# Minibinder replacements against a DUF600 domain

How can a small helical protein cover a surface that is oily in one place and charged in the next? The site on this DUF600 domain-containing protein from Bacteroidota mixes aromatic and aliphatic side chains with histidines, lysines and acids. A binder has to bury the nonpolar parts without stranding the polar ones.

Target sequence: MSHFDNEFQKYLAELVETGFEFVNNNSEEVDAVYIIGLIESGYFYKVFYEINGYLVKSHKVNEVSDMQYDISHEKAFGMLSKGNQVLKSIEELFENEGREVPVMLKLSYHPKTDKFNSDFCYDKTFTGHKTKTAQDVYEEWFVELKG

Starting binder, 88 residues: MSDEDEKEVKEVLQLIKDLKAEDPDNADNVKQFMIYVIEKFPDNGPDEKAIFYLIKALEGFNPKFQPFIDELYRIARKMIRRRRRRRR

The binder meets the target with helices 1, 2 and 4, and each round alters the incumbent, the best design so far. All structures and binding outcomes here are computed; none is measured.

## Round 1

The replacements are p.Glu8Asp + p.Lys31Phe + p.Glu39Pro + p.Lys40Arg. Binder Glu8, in helix 1, hydrogen-bonds to target His73. In helix 2, Lys31 grazes target Ser41, Glu39 forms salt bridges with target Lys46 and Lys57, and Lys40 contacts target His59 and His73.

The set renders the binder far less sticky in the prediction, with no reliable bound structure. Proline removes a charge and may distort helix 2, though any of the four could contribute.

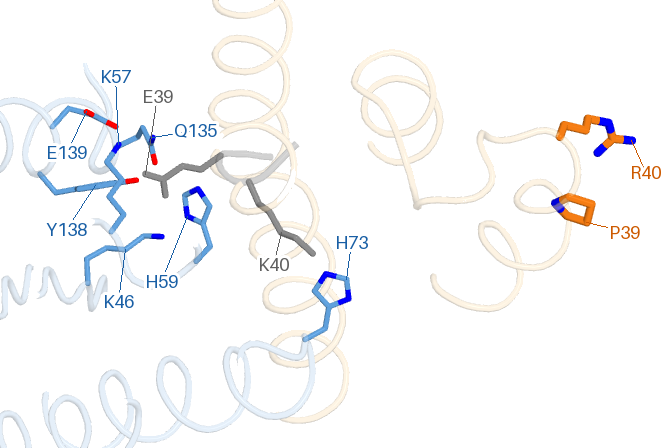
p.Glu39Pro + p.Lys40Arg overlaid on the earlier pose near target Lys46, Lys57, His59 and His73, with old side chains gray, new ones orange and target residues blue. Each close-up shows one of several predicted models, with close polar atoms joined by dashes; the discussion ignores those that don't recur across predictions.

## Round 2

In p.Leu15Glu + p.Tyr36Lys, binder Leu15 starts against target His73 and Glu74, and Tyr36, in helix 2, against target His59, Ala76 and Leu80.

Swapping these in leaves a much weaker predicted binder that cannot be placed with confidence. Both put charge where hydrophobic packing was, which is probably costly.

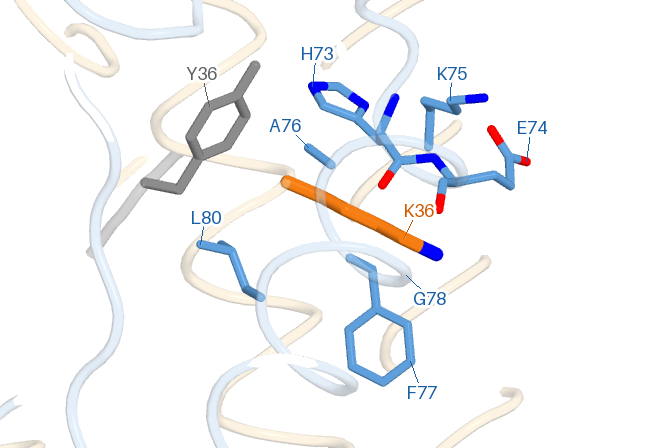
p.Tyr36Lys overlaid on the earlier pose near target His73, Ala76, Phe77 and Leu80.

## Round 3

Next is p.Asp28Glu + p.Tyr36Gly + p.Glu39Lys + p.Ile75Leu. Binder Asp28 touches target Gly42, Tyr36 covers target Ala76 and Leu80, Glu39 pairs with the two target lysines, and Ile75, in helix 4, meets target Gln135.

Predicted binding shifts very unfavorably, and no convincing complex forms. Glycine would vacate the ring's space and Lys39 would face like charges; their effects cannot be separated.

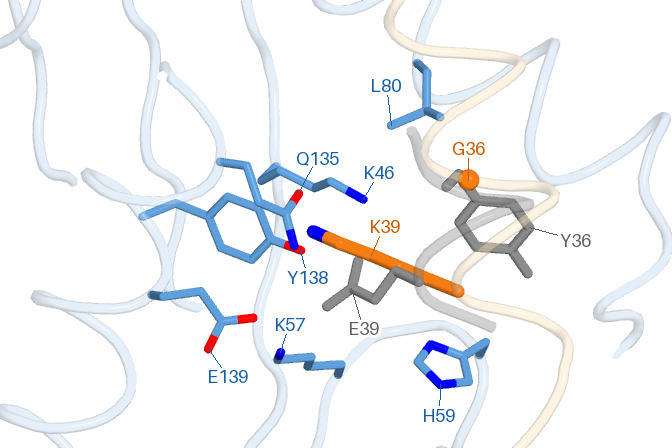
p.Glu39Lys + p.Tyr36Gly overlaid on the earlier pose near target Lys46, Lys57, His59 and Leu80.

## Round 4

A single replacement, p.Tyr36Trp, changes the binder ring that rests on target His59, Ala76 and Leu80.

It renders the binder stickier in the model and enters the incumbent. Trp36 keeps those contacts and adds a hydrogen bond to target Ser58. The indole likely suits this partly polar spot by offering both a broader face and an NH donor.

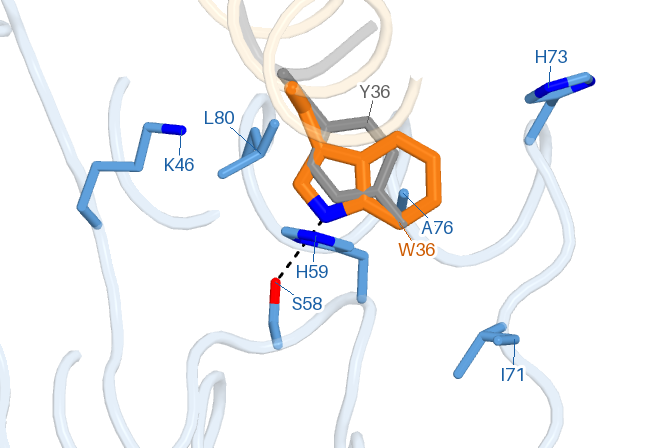
p.Tyr36Trp with target Ser58, His59, Ala76 and Leu80.

## Round 5

Both parts of p.Phe33Met + p.Lys40Ala lie in helix 2. Binder Phe33 sits against target His73 and Phe77, while Lys40 leans on target His59 and hydrogen-bonds to His73.

The pair leaves a far weaker predicted binder, without a dependable pose. Flexible methionine may substitute poorly for a ring among rings, and alanine lacks lysine's reach.

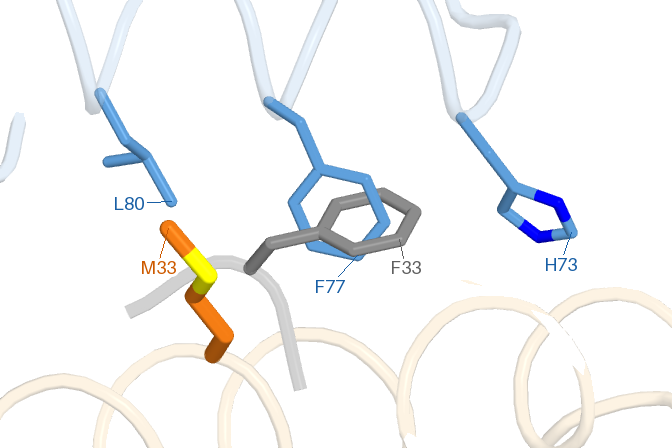
p.Phe33Met with target His73, Phe77 and Leu80.

## Round 6

With p.Trp36Ser, the binder exchanges the indole that bonds to target Ser58 and covers His59, Ala76 and Leu80.

Placed in the incumbent, serine shifts computed binding sharply for the worse, and the pose becomes uncertain. A small hydrogen-bonding group is apparently not enough: the position seems to need bulk.

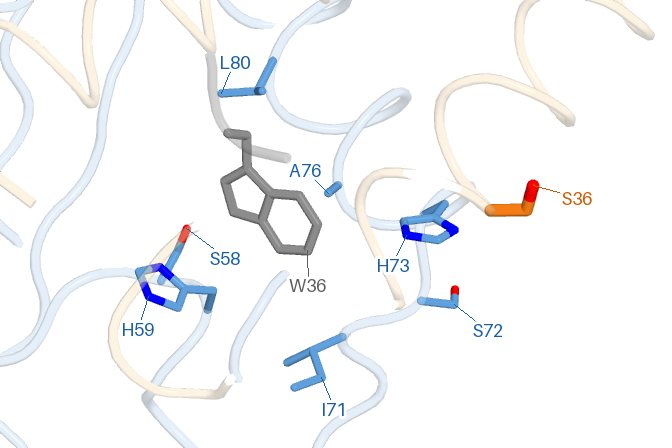
p.Trp36Ser overlaid on the earlier pose near target Ser58, His59, Ala76 and Leu80.

## Round 7

This round tests p.Gln32Asn + p.Glu39Tyr. Binder Gln32 lies against target Phe44 and Leu80 and bonds to the Tyr45 backbone. Glu39 bridges target Lys46 and Lys57 and hydrogen-bonds to Gln135 and Tyr138.

The model makes this variant much less sticky and settles on no reliable arrangement. Asparagine may be too short to reach the target strand, and tyrosine cannot form the salt bridges.

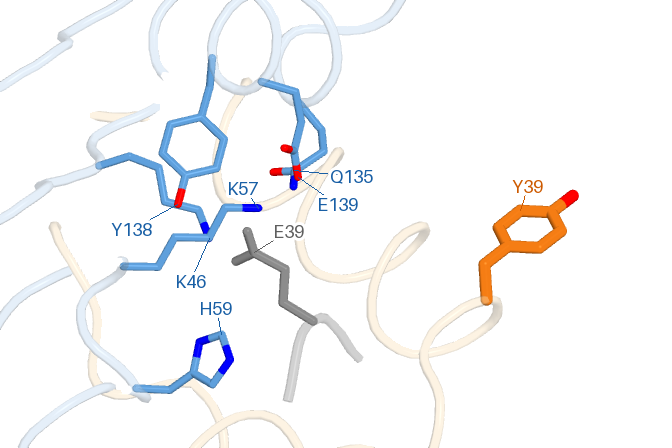
p.Glu39Tyr overlaid on the earlier pose near target Lys46, Lys57, Gln135 and Tyr138.

## Round 8

In p.Leu15Phe + p.Asp28Asn, binder Leu15 begins against target His73, Glu74 and Phe77. Asp28 touches target Gly42 and Tyr43, bonding to the latter's backbone.

Swapping these in gives a stronger predicted binder, and both carry forward. Phe15 keeps the same neighbors and Asn28 the backbone bond. Binder helix 4 gains contacts with target Thr131, Thr133 and Asp136, while binder Lys40 and Asp43 lose polar links. A larger ring beside target Phe77 may help, but neither replacement is tested alone.

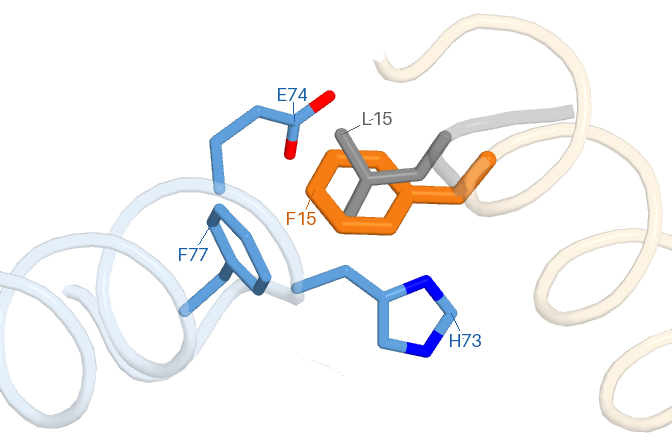
p.Leu15Phe with target His73, Glu74 and Phe77.

## Round 9

The set is p.Phe15Tyr + p.Leu19Tyr + p.Asn28Leu + p.Lys78Arg. Binder Phe15 and Leu19 both touch target Phe77, and Asn28 bonds to the target Tyr43 backbone. Lys78, in helix 4, binds target Asp136 and the Thr131 backbone.

Predicted binding moves steeply downward, with no trustworthy complex. Two new hydroxyls may be awkward to bury, and leucine's side chain cannot hydrogen-bond, but the cause is unresolved.

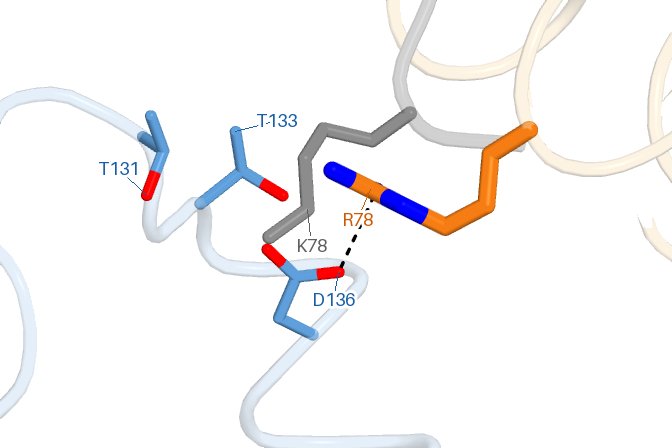
p.Lys78Arg with target Thr131, Thr133 and Asp136.

## Round 10

Here p.Glu39Tyr + p.Arg74Thr replaces binder Glu39, partner of target Lys46 and Lys57, and Arg74, which bonds to the target Lys132 backbone.

The pair renders the modelled binder far less sticky. Tyr39 rests on target Gln135 and Glu139, Thr74 makes no lasting contact, and binder Arg82 loses its salt bridge to target Asp136. The new packing seems poor compensation for the lost polar interactions.

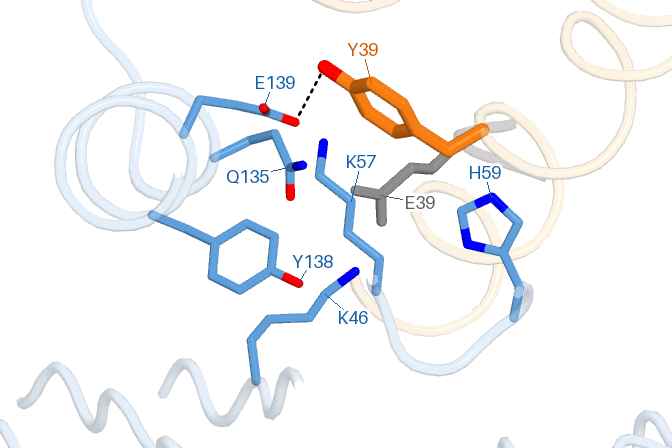
p.Glu39Tyr with target Lys46, Lys57, Gln135 and Glu139.

## Round 11

The lone replacement is p.Asn29His, in helix 2. Binder Asn29 touches target Phe77 and Ser81 and hydrogen-bonds to Asn84.

Histidine leaves a much weaker predicted binder. His29 retains all those contacts, so they do not explain the drop. Binder Gln32 does lose target Leu80, and Ile75 loses target Gln135, suggesting that the larger ring disturbs how the binder sits.

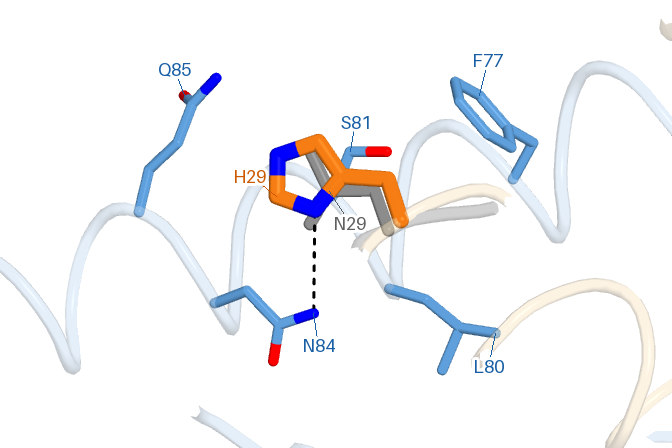
p.Asn29His with target Phe77, Ser81 and Asn84.

## Round 12

The replacements are p.Leu19Phe + p.Glu39Val + p.Arg74Met + p.Lys78Leu. Binder Leu19 touches target Phe77, while Glu39, Arg74 and Lys78 make polar links to the target's lysine pair, Lys132 backbone and Asp136, respectively.

Together they shift computed binding very unfavorably. Phe19 still meets target Phe77 and Val39 touches target Gln135, but Met74 and Leu78 only skim the surface. Hydrocarbon probably cannot stand in for the lost salt bridges.

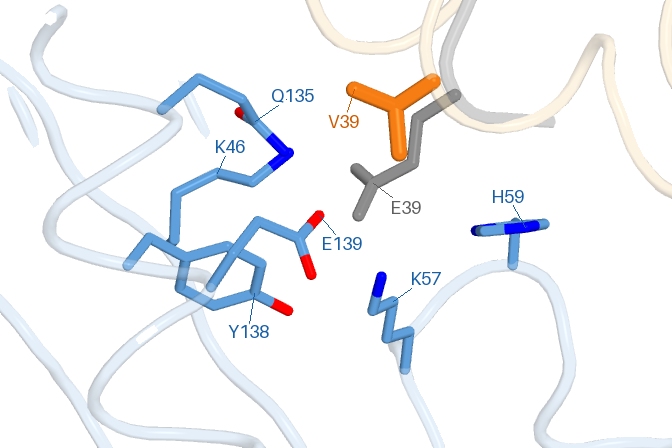
p.Glu39Val with target Lys46, Lys57 and Gln135.

## Round 13

In p.Ile16Val + p.Glu22Lys + p.Asn26Asp + p.Arg74Ile, binder Ile16 and Glu22 have no persistent target contact. Asn26 brushes target Phe77, and Arg74 bonds to the target Lys132 backbone.

The set makes the binder stickier in the prediction, and all four join the incumbent. Ile74 only grazes target Thr133 and the others make no stable contact, so the contacts leave the gain unexplained. Arg74's bond appears dispensable, which points toward position 39 in round 10.

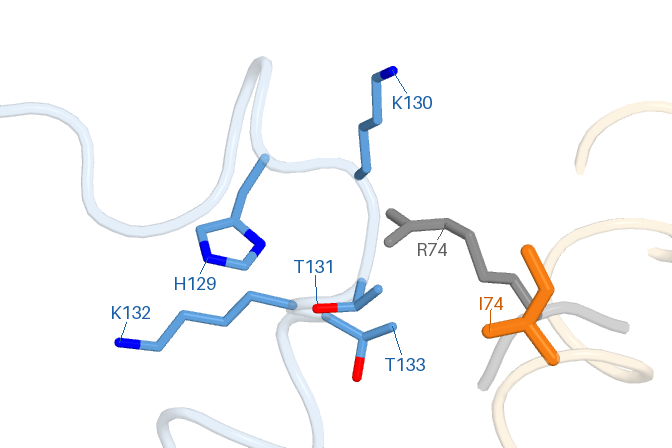
p.Arg74Ile with target Thr131, Lys132 and Thr133.

## Round 14

Next comes p.Glu39Ile + p.Glu71Lys. Binder Glu39 holds target Lys46 and Lys57, close to the like-charged Glu139. Binder Glu71 has no regular partner on the target.

Swapping these in leaves a far weaker predicted binder with no credible pose. Losing the salt bridges likely outweighs any relief of repulsion, although the charge reversal at 71 may also matter.

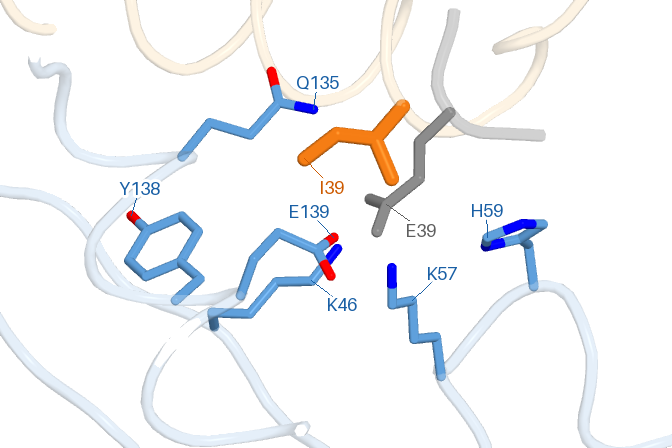
p.Glu39Ile with target Lys46, Lys57 and Glu139.

## Round 15

With p.Lys40Met + p.Ile75Phe, the starting contacts are binder Lys40 on target His59, and Ile75 on target Thr133 and Gln135.

Modelled binding shifts strongly for the worse. Met40 keeps target His59, but Phe75 retains only target Gln135, and binder Asp25 stops packing against target Lys88. The ring may fit less well than isoleucine, or the lysine's charge may be missed.

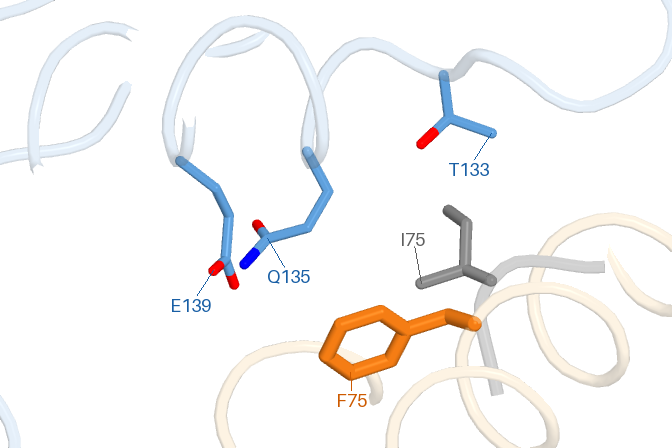
p.Ile75Phe with target Thr133, Gln135 and Glu139.

## Round 16

The replacement p.Asn29Ala removes the binder amide that bonds to target Asn84 beside Phe77 and Ser81.

It renders the binder about as sticky as before in the model, so the incumbent keeps Asn29. Ala29 still touches target Phe77 and Ser81. Binder Val30 gains target Phe77, while Asp25 loses target Lys88 and Trp36 loses target Leu80. Read with round 11, this suggests that compactness matters more here than the hydrogen bond.

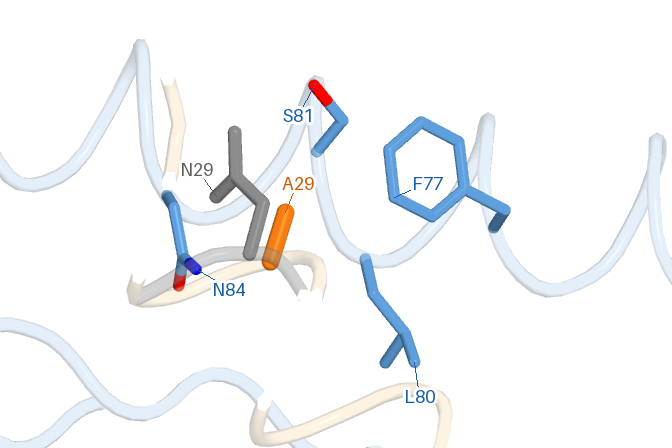
p.Asn29Ala with target Phe77, Ser81 and Asn84.

## Round 17

In p.Leu19Trp + p.Glu39Tyr, binder Leu19 starts on target Phe77, and Glu39 on target Lys46 and Lys57.

The result is a much weaker predicted binder whose placement is uncertain. Tryptophan may crowd helix 1, but Tyr39 has now failed with three different companions, making it the likelier cause.

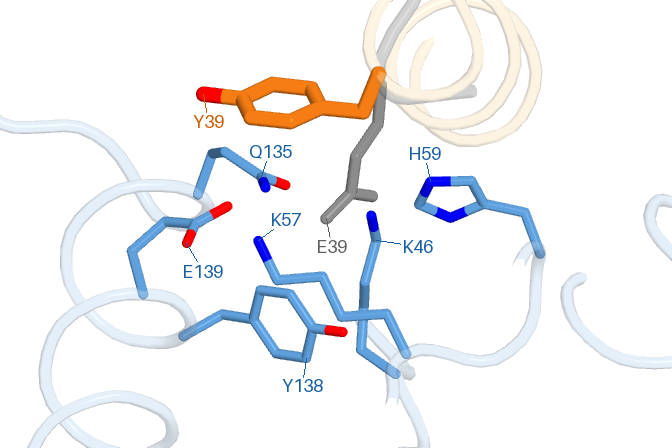
p.Glu39Tyr with target Lys46, Lys57, His59 and Glu139.

## Round 18

The set is p.Phe15Asn + p.Phe33Met + p.Glu39Gln + p.Ile75Phe. Binder Phe15 and Phe33 share target His73 and Phe77, Glu39 pairs with the target lysines, and Ile75 touches target Thr133 and Gln135.

Predicted binding shifts very unfavorably, and no well-defined complex emerges. Removing two rings and neutralizing the acid probably weakens separate parts of the interface at once.

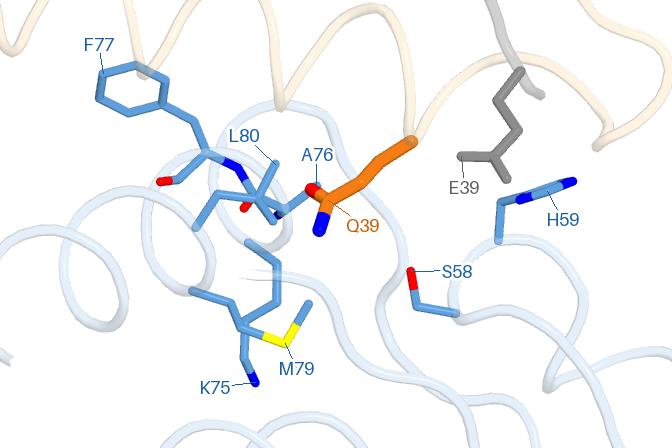
p.Glu39Gln overlaid on the earlier pose near target Ser58, His59, Ala76 and Leu80.

## The resulting design

The best design is the incumbent from round 13, carrying p.Leu15Phe + p.Ile16Val + p.Glu22Lys + p.Asn26Asp + p.Asp28Asn + p.Tyr36Trp + p.Arg74Ile. It is predicted to bind far better than the start, with a confidently modelled interface.

Final binder: MSDEDEKEVKEVLQFVKDLKAKDPDDANNVKQFMIWVIEKFPDNGPDEKAIFYLIKALEGFNPKFQPFIDELYIIARKMIRRRRRRRR

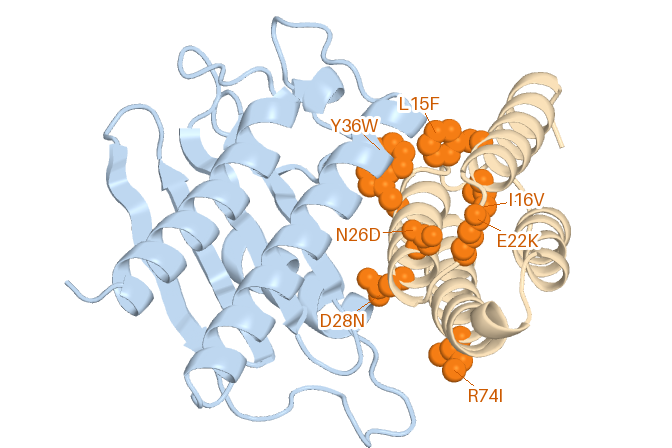
The whole final complex, with the target pale blue, the binder pale orange and side chains that differ from the start as orange spheres.

## What this target wants

The predictions favor a large aromatic at binder position 36, over target His59, Ala76 and Leu80. Tryptophan, which also bonds to target Ser58, is the best tried. The preferred design surrounds target His73 and Phe77 with binder Phe15, Leu19 and Phe33, although these positions are only tested in combination.

Around that core, the models favor glutamate at binder position 39, facing target Lys46 and Lys57. Every variant lacking it fares much worse, though each carries other changes. Binder Asn28 and Gln32 supply amides to the target backbone, Ile75 packs against target Thr133 and Gln135, and Lys78 pairs with target Asp136. Binder position 29 does best with a compact side chain, asparagine or alanine.

The predictions argue against a small residue at binder position 36 or histidine at 29 and, less directly, against putting charge into the aromatic patch or trading salt bridges for hydrophobic bulk.